# Reshaping a nanobody's contacts with an EthD domain protein

The starting design is a 118-residue nanobody modelled against a bacterial EthD domain-containing protein.

Target sequence: MIKLSVLYPNGDGITFDHDYYVQTHMPLVQDRLGDALKGVGVDRGVGGVGPGEPPAFVAAGHLMFDSVEDFQTSFGPHAAEIQGDVPNFTNATPTVVVNEVLV

Starting nanobody: EVQLVESGGGLVQPGGSLTLSCAASGFTFRLYIMAWYRQAPGKKRELVAAILLLNITKYMDSVKGRFTISRDNAKNSVYLQMNSLRAEDTAVYYCARIIDRNYNADSWGQGTLVTVSS

Structure prediction before any mutation:
Amino acid sequence: MIKLSVLYPNGDGITFDHDYYVQTHMPLVQDRLGDALKGVGVDRGVGGVGPGEPPAFVAAGHLMFDSVEDFQTSFGPHAAEIQGDVPNFTNATPTVVVNEVLV
Amino acid sequence: EVQLVESGGGLVQPGGSLTLSCAASGFTFRLYIMAWYRQAPGKKRELVAAILLLNITKYMDSVKGRFTISRDNAKNSVYLQMNSLRAEDTAVYYCARIIDRNYNADSWGQGTLVTVSS
């Protein structure tokens, strides 16, 4: 099982609409990816570890698949629509990480 | 606009080697499965090799051990190293962007001709 983590960096001038992300964007993603998508997580950044430290990421989305192939083949037909929706909730450029789920 | 431009085709003797290149533009290259197809005269296009995220590769049985697909995400390029070439490898080779579970492509290059002749 793999997990794609889409991490939205914090920074000066970064905006992020968490309500849109949770209520509109992520439901769009789930609808389009269908049964290929085995799990979803959505996070709001709350802080770093030190006192008063801001979060490194304002938000994160996590998408679970059985394989990289299942991700790429389910996402491909919908890539333009899903990626085209990103400006509706953020001006951040996300970092995408591909991990194997160990537990 | 999605563009795929192949190069590197030519005439080669049996047992010889050739490297095909494909330059891609107009899309988020690193997120897509990229592939090489080929079409011999009078035959259907057939999938030769595909490369996924994490450099996971797939090959048709007849080319395993002889052909190597690779990609360079910094250059938006995909390659096919063809070794131990045979007459049956003669075809037009196409770079393709794969979009679904059946490995259908939505974008193709112009093709590059490979001729293997004794």

The structures and binding effects described here, however plausible, are computed predictions and not measurements. Numbering is sequential along each chain and follows no antibody scheme.

The nanobody sits on a helical stretch of the target. From CDR1, Leu31 makes a backbone hydrogen bond to target Gln72, and Ile33 rests against the same residue. From CDR2, Leu53 covers target Val68, Phe71 and Gln72, with its own backbone hydrogen bond to the glutamine, while Leu54 adjoins target Val68. Target Glu69 lies against binder Leu52 and forms a salt bridge with binder Lys58. From CDR3, Tyr103 touches and hydrogen bonds to that glutamate, and Arg101 leans on target Thr73.

Each mutant is made from, and compared with, the best design so far, called the parent.

## CDR1 and CDR3 along the target helix

I33V + R101Y is likely to be highly detrimental to binding relative to the parent. The mutant cannot be placed reliably on the target, so its contacts are unknown. Valine shortens the side chain facing target Gln72, and tyrosine puts a rigid ring where a flexible arginine meets target Thr73. Either could be responsible.

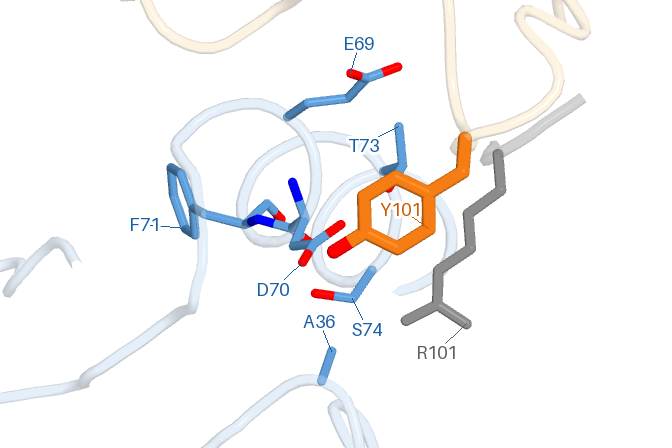
R101Y laid onto the parent's pose near target Glu69, Asp70, Thr73 and Ser74, with the old side chain gray, the new one orange and target residues blue. The close-ups each come from a single predicted structure, whose polar contacts are dashed; the text follows the consensus of the predictions, so the two can differ.

For Y103N, the predicted result is a large loss of binding. In the parent, the tyrosine both lies against target Glu69 and hydrogen bonds to it; with asparagine, no dependable complex emerges. Asparagine can donate hydrogen bonds too, but it probably lacks the reach and the broad surface of the ring.

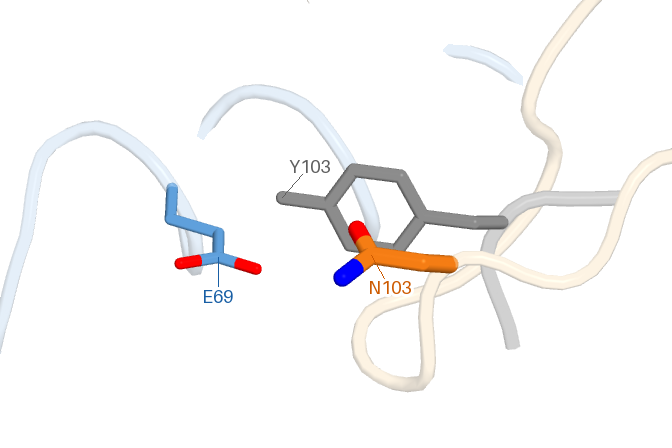
Y103N beside target Glu69.

Once R30G is made, the modelled interaction is strengthened. Binder Arg30 has no consistent target contact, and glycine only grazes target Gln72, but nearby binder Tyr32 now settles against target Ala79. The benefit may therefore be indirect, with CDR1 seating better without the long, charged side chain. This mutant becomes the parent.

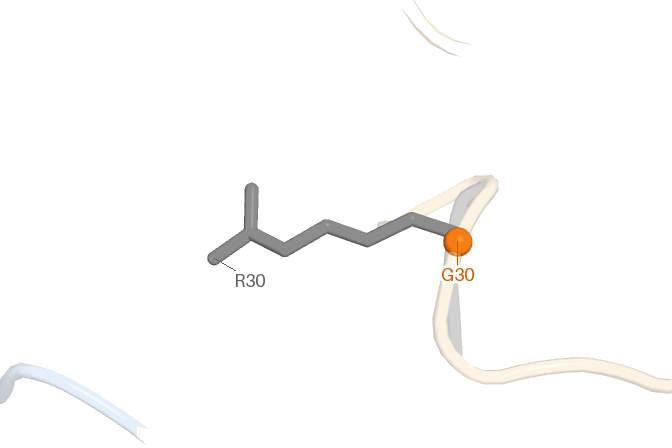
R30G, with no target residue near enough to be drawn.

I33V + R101P is predicted to be a much worse binder. The parent's contacts with target Gln72 and Thr73 give way to an uncertain placement. Proline restricts the backbone and could distort CDR3. Both mutants containing I33V fare badly, which casts suspicion on the valine, although neither isolates it.

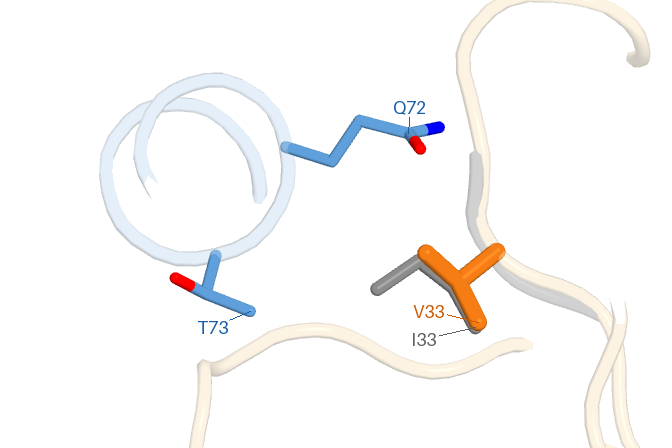
I33V laid onto the parent's pose, with target Gln72 and Thr73.

With G30V + R101A, the nanobody is predicted to bind about as tightly as the parent, which is retained. Valine grazes target Gln72 as glycine does, and alanine still meets target Thr73, though binder Leu54 loses contact with target Val68. Unless the mutations offset each other, position 30 need not be glycine, and position 101 needs neither arginine's length nor its charge.

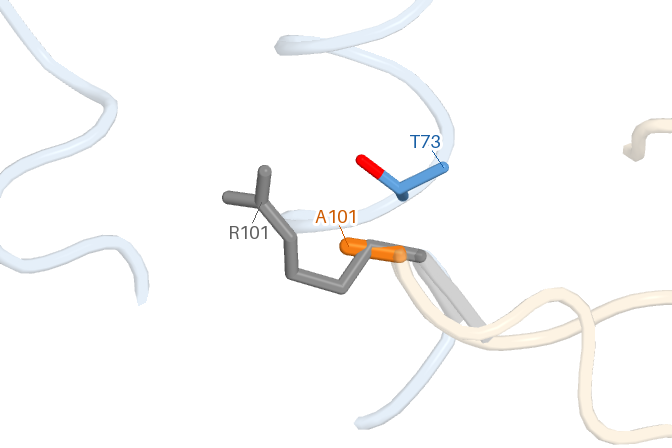
R101A next to target Thr73.

## CDR1 around target Gln72 and Ala79

I33Y pushes predicted binding sharply downward. Binder Ile33 fits against target Gln72, whereas the tyrosine mutant finds no convincing position on the target. Because this mutation stands alone, it shows that position 33 is sensitive, probably because the space suits a compact aliphatic group and cannot hold an aromatic ring.

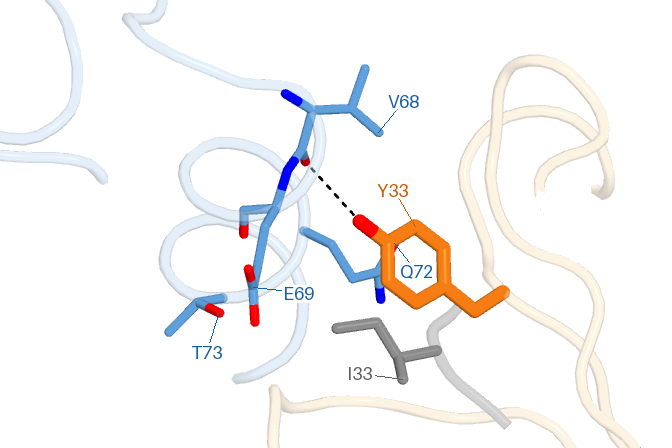
I33Y among target Val68, Glu69, Gln72 and Thr73.

L31N + I33G is likely to be very harmful to binding. Both original residues engage target Gln72, Leu31 through a backbone hydrogen bond and Ile33 through packing, and the mutant yields no trustworthy arrangement. Glycine removes the side chain at 33 while asparagine makes 31 polar, and their effects cannot be separated here.

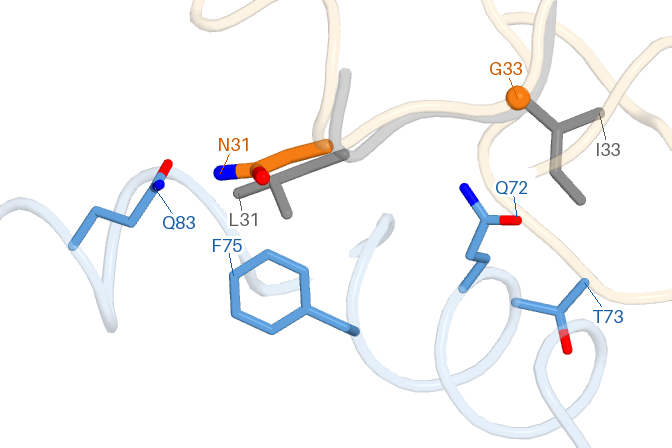
L31N + I33G laid onto the parent's pose, with target Gln72, Thr73, Phe75 and Gln83.

When L31N is examined alone, the computed result is a large loss relative to the parent. Again the binding geometry is unresolved. Asparagine could in principle keep a backbone hydrogen bond to target Gln72, so the leucine side chain appears to matter in itself. It may shape the loop or supply nonpolar surface near target Phe75.

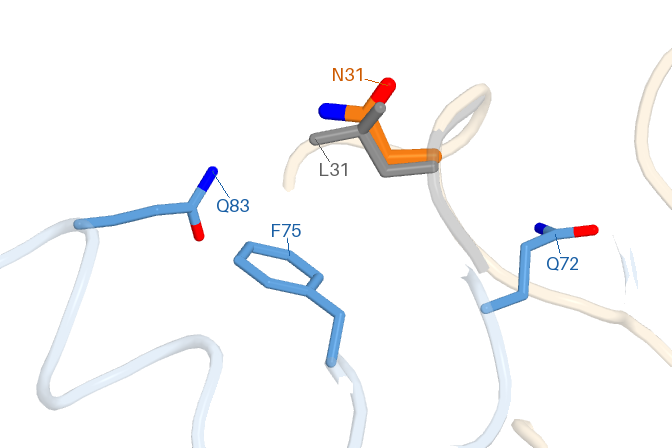
L31N laid onto the parent's pose, with target Gln72, Phe75 and Gln83.

Once Y32F + R101K is made, the predicted interaction is greatly strengthened. Phenylalanine keeps the tyrosine's contact with target Ala79, reaches target Gly76 and gains a backbone hydrogen bond to target Gln72. Lysine meets target Thr73 just as arginine does. Glycine and alanine leave a shallow patch on a helix, which a ring may approach more easily without a hydroxyl to bury. The new contacts point to Y32F, though the pair does not isolate it. Both mutations enter the parent.

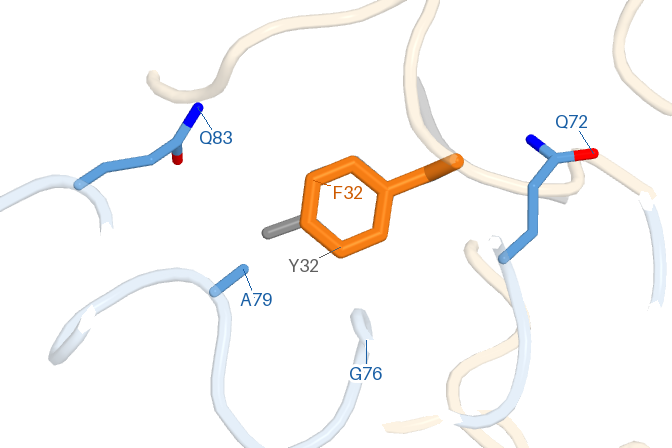
Y32F with target Gln72, Gly76, Ala79 and Gln83.

F32N drives computed binding steeply down. The packing against target Gly76 and Ala79 disappears, and the hydrogen bond to target Gln72 dwindles to a glancing contact. Binder Leu54 also parts from target Val98. A small polar side chain apparently cannot cover this patch or hold the backbone where the ring does.

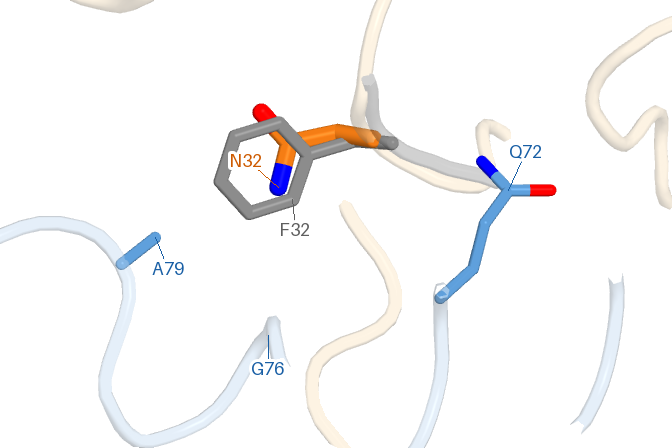
F32N with target Gln72, Gly76 and Ala79.

## CDR3 and CDR2 on either side of target Gln72

D100K + K101G is expected to be a far poorer binder. In the parent, Asp100 only brushes target Thr73 and Pro77, and Lys101 rests on the threonine; the mutant has no well-defined placement. A charge reversal beside a newly flexible glycine could unsettle CDR3, but these modest contacts do not explain the size of the loss.

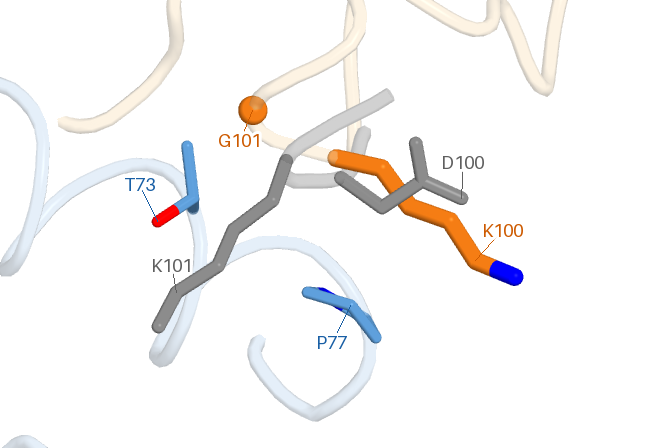
D100K + K101G near target Thr73 and Pro77.

With L52Y, the nanobody is predicted to bind much less tightly. Binder Leu52 lies against target Glu69, and no reliable complex is obtained with tyrosine. The larger ring plausibly crowds a site where binder Lys58 and Tyr103 also converge on the glutamate.

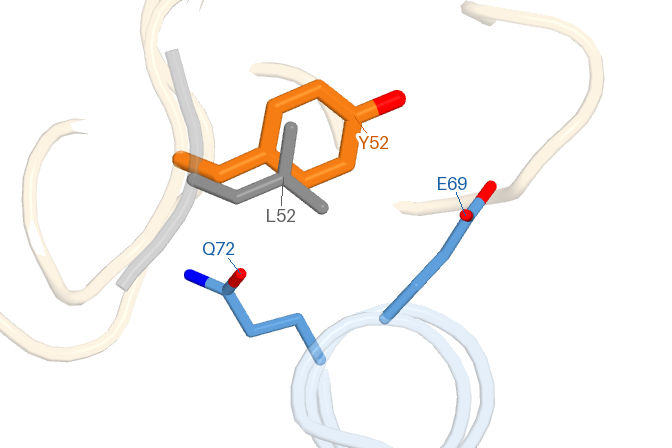
L52Y beside target Glu69 and Gln72.

L53M + K101R pushes predicted binding upward. Methionine keeps leucine's contacts with target Val68, Phe71 and Gln72, including the backbone hydrogen bond, and the restored arginine still meets target Thr73. The unchanged contacts do not explain the gain. Flexible, unbranched methionine may fit the nonpolar surface more closely, but arginine could also contribute. Both are carried into the new parent.

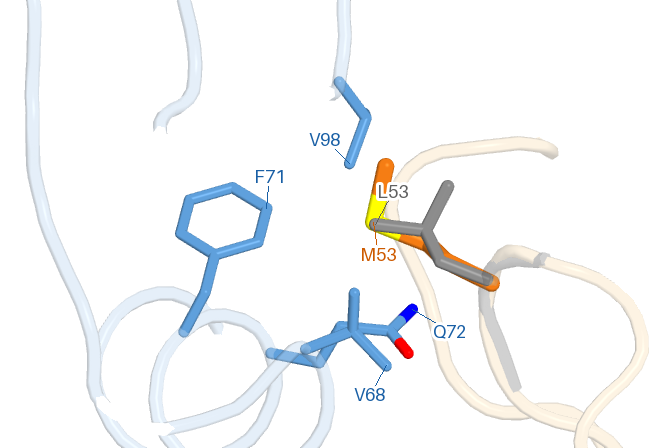
L53M with target Val68, Phe71, Gln72 and Val98.

## The rim near target Val96, Pro77 and Val98

G30Y + F32Y is likely to be strongly detrimental relative to the parent. Binder Tyr30 grazes target Gln72, as glycine does, and adds only a light touch on target Val96. Binder Tyr32 stays against target Ala79 but loses the backbone hydrogen bond to target Gln72. Elsewhere, binder Leu54 and Ile99 lose target Val98 and Pro77, respectively. This fits a preference for phenylalanine at 32, although bulk at 30 may share the blame.

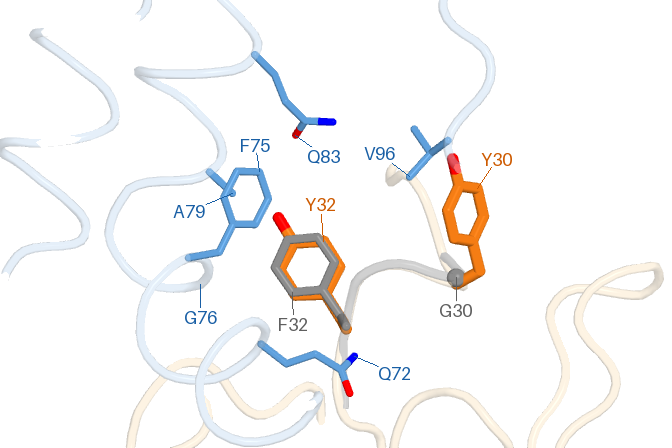
G30Y + F32Y with target Gln72, Gly76, Ala79 and Val96.

For I99Y + R101N, the modelled result is a loss of binding. Tyrosine meets target Gly76 and Pro77 as isoleucine does, and asparagine retains the contact with target Thr73. The contacts offer no clear cause, a reminder that touching the same residues does not guarantee an equally good fit.

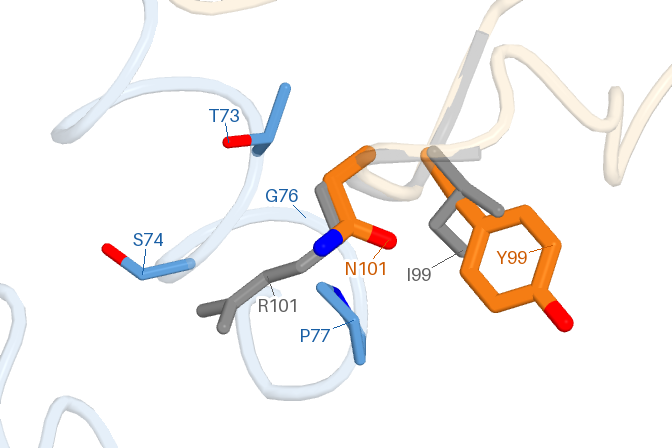
I99Y + R101N with target Thr73, Ser74, Gly76 and Pro77.

Once L54D + R101T is made, the predicted interaction is severely undermined. Binder Leu54 spans target Val68 and Val98, while aspartate reaches only the former. Binder Met53 picks up target Val98 and the new threonine still meets target Thr73, but binder Ile99 loses target Pro77. Taking a carboxylate out of water to face valines is costly, which makes L54D the likelier cause without clearing R101T.

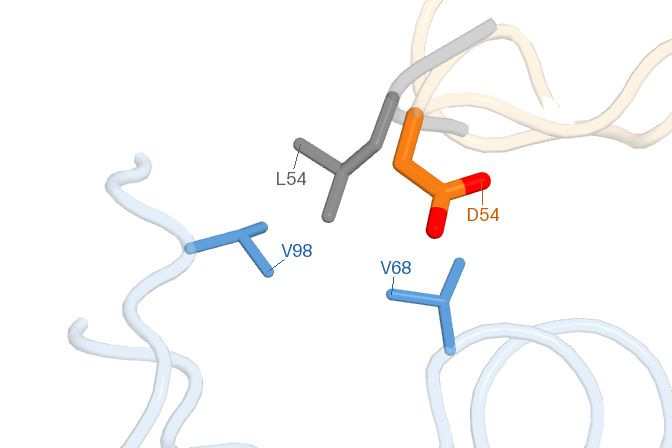
L54D facing target Val68 and Val98.

## The helix face around target Glu69

F32M + L52I is predicted to make a much weaker binder. Methionine touches target Gly76 but lacks phenylalanine's contact with target Ala79 and its backbone hydrogen bond to target Gln72. Isoleucine remains against target Glu69. Hydrophobicity alone may be insufficient at 32, though branching closer to the backbone at 52 could also hurt.

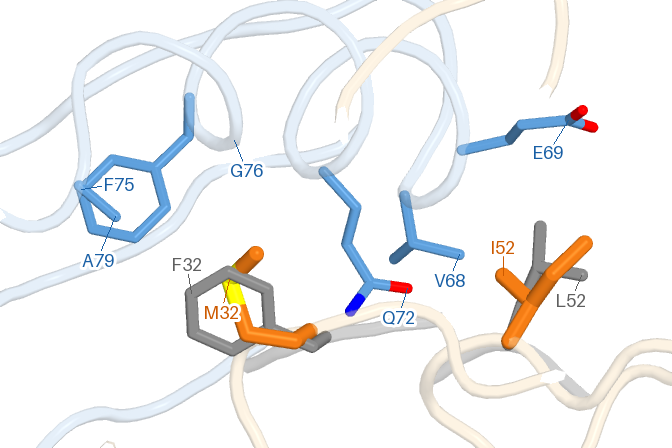
F32M + L52I with target Glu69, Gln72, Gly76 and Ala79.

With L52Y, now made in the parent carrying Met53, the nanobody is again expected to bind far less tightly. This time it shifts on the target, and the tyrosine meets target Gln72 and Thr73 instead of Glu69. Binder Leu31 trades target Phe71 and its hydrogen bond to target Gln72 for contacts with target Gln83 and Val96. Binder Phe32 gains target Ala80, while binder Thr28 loses a hydrogen bond to target Gln83. The ring seems to displace the nanobody, and the new packing does not appear to repay what is lost.

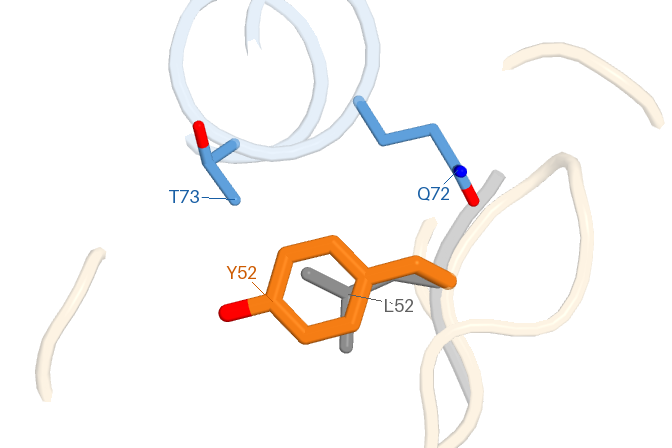
L52Y with target Gln72 and Thr73, the parent laid onto the mutant's pose.

## The interface as a whole

The best design overall carries R30G + Y32F + L53M, with position 101 back at its original arginine. It is predicted to bind far better than the starting design, and its interface is modelled with confidence.

Final nanobody: EVQLVESGGGLVQPGGSLTLSCAASGFTFGLFIMAWYRQAPGKKRELVAAILMLNITKYMDSVKGRFTISRDNAKNSVYLQMNSLRAEDTAVYYCARIIDRNYNADSWGQGTLVTVSS

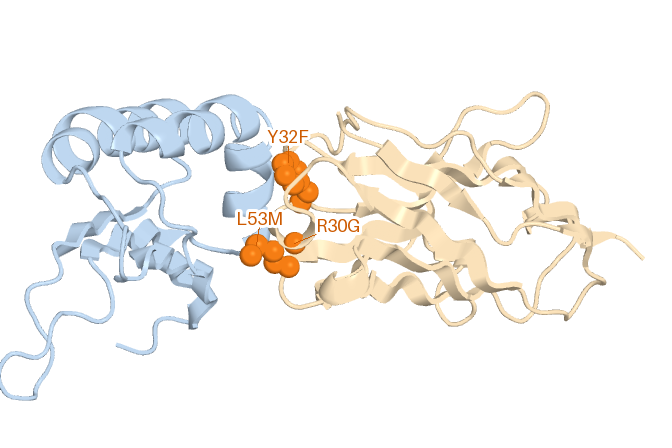
The whole final complex, with the target pale blue, the binder pale orange and the side chains that differ from the start as orange spheres.

The predictions favor a binder that surrounds target Gln72, with backbone hydrogen bonds from positions 31, 32 and 53 and a compact isoleucine at 33. Nonpolar side chains support these bonds: leucine at 31 against target Phe71 and Phe75, phenylalanine at 32 over target Ala79, and methionine at 53 against target Val68 and Phe71. Leucine at 54 extends this surface to target Val98.

At target Glu69, the favored arrangement combines leucine at 52, a hydrogen-bonding tyrosine at 103 and a salt bridge from Lys58. At the rim, binder Ile99 covers target Gly76 and Pro77, and binder Thr28 hydrogen bonds to target Gln83, though positions 28 and 58 are never varied. Glycine is preferred to arginine at 30. Position 101 reaches target Thr73 with many side chains, but is never changed alone, so its preference remains uncertain.

The predictions argue most directly against tyrosine at 33 or 52 and asparagine at 31, 32 or 103. Paired mutations also caution against shrinking 33, restoring the hydroxyl at 32, or placing a negative charge at 54, beside the target's valines.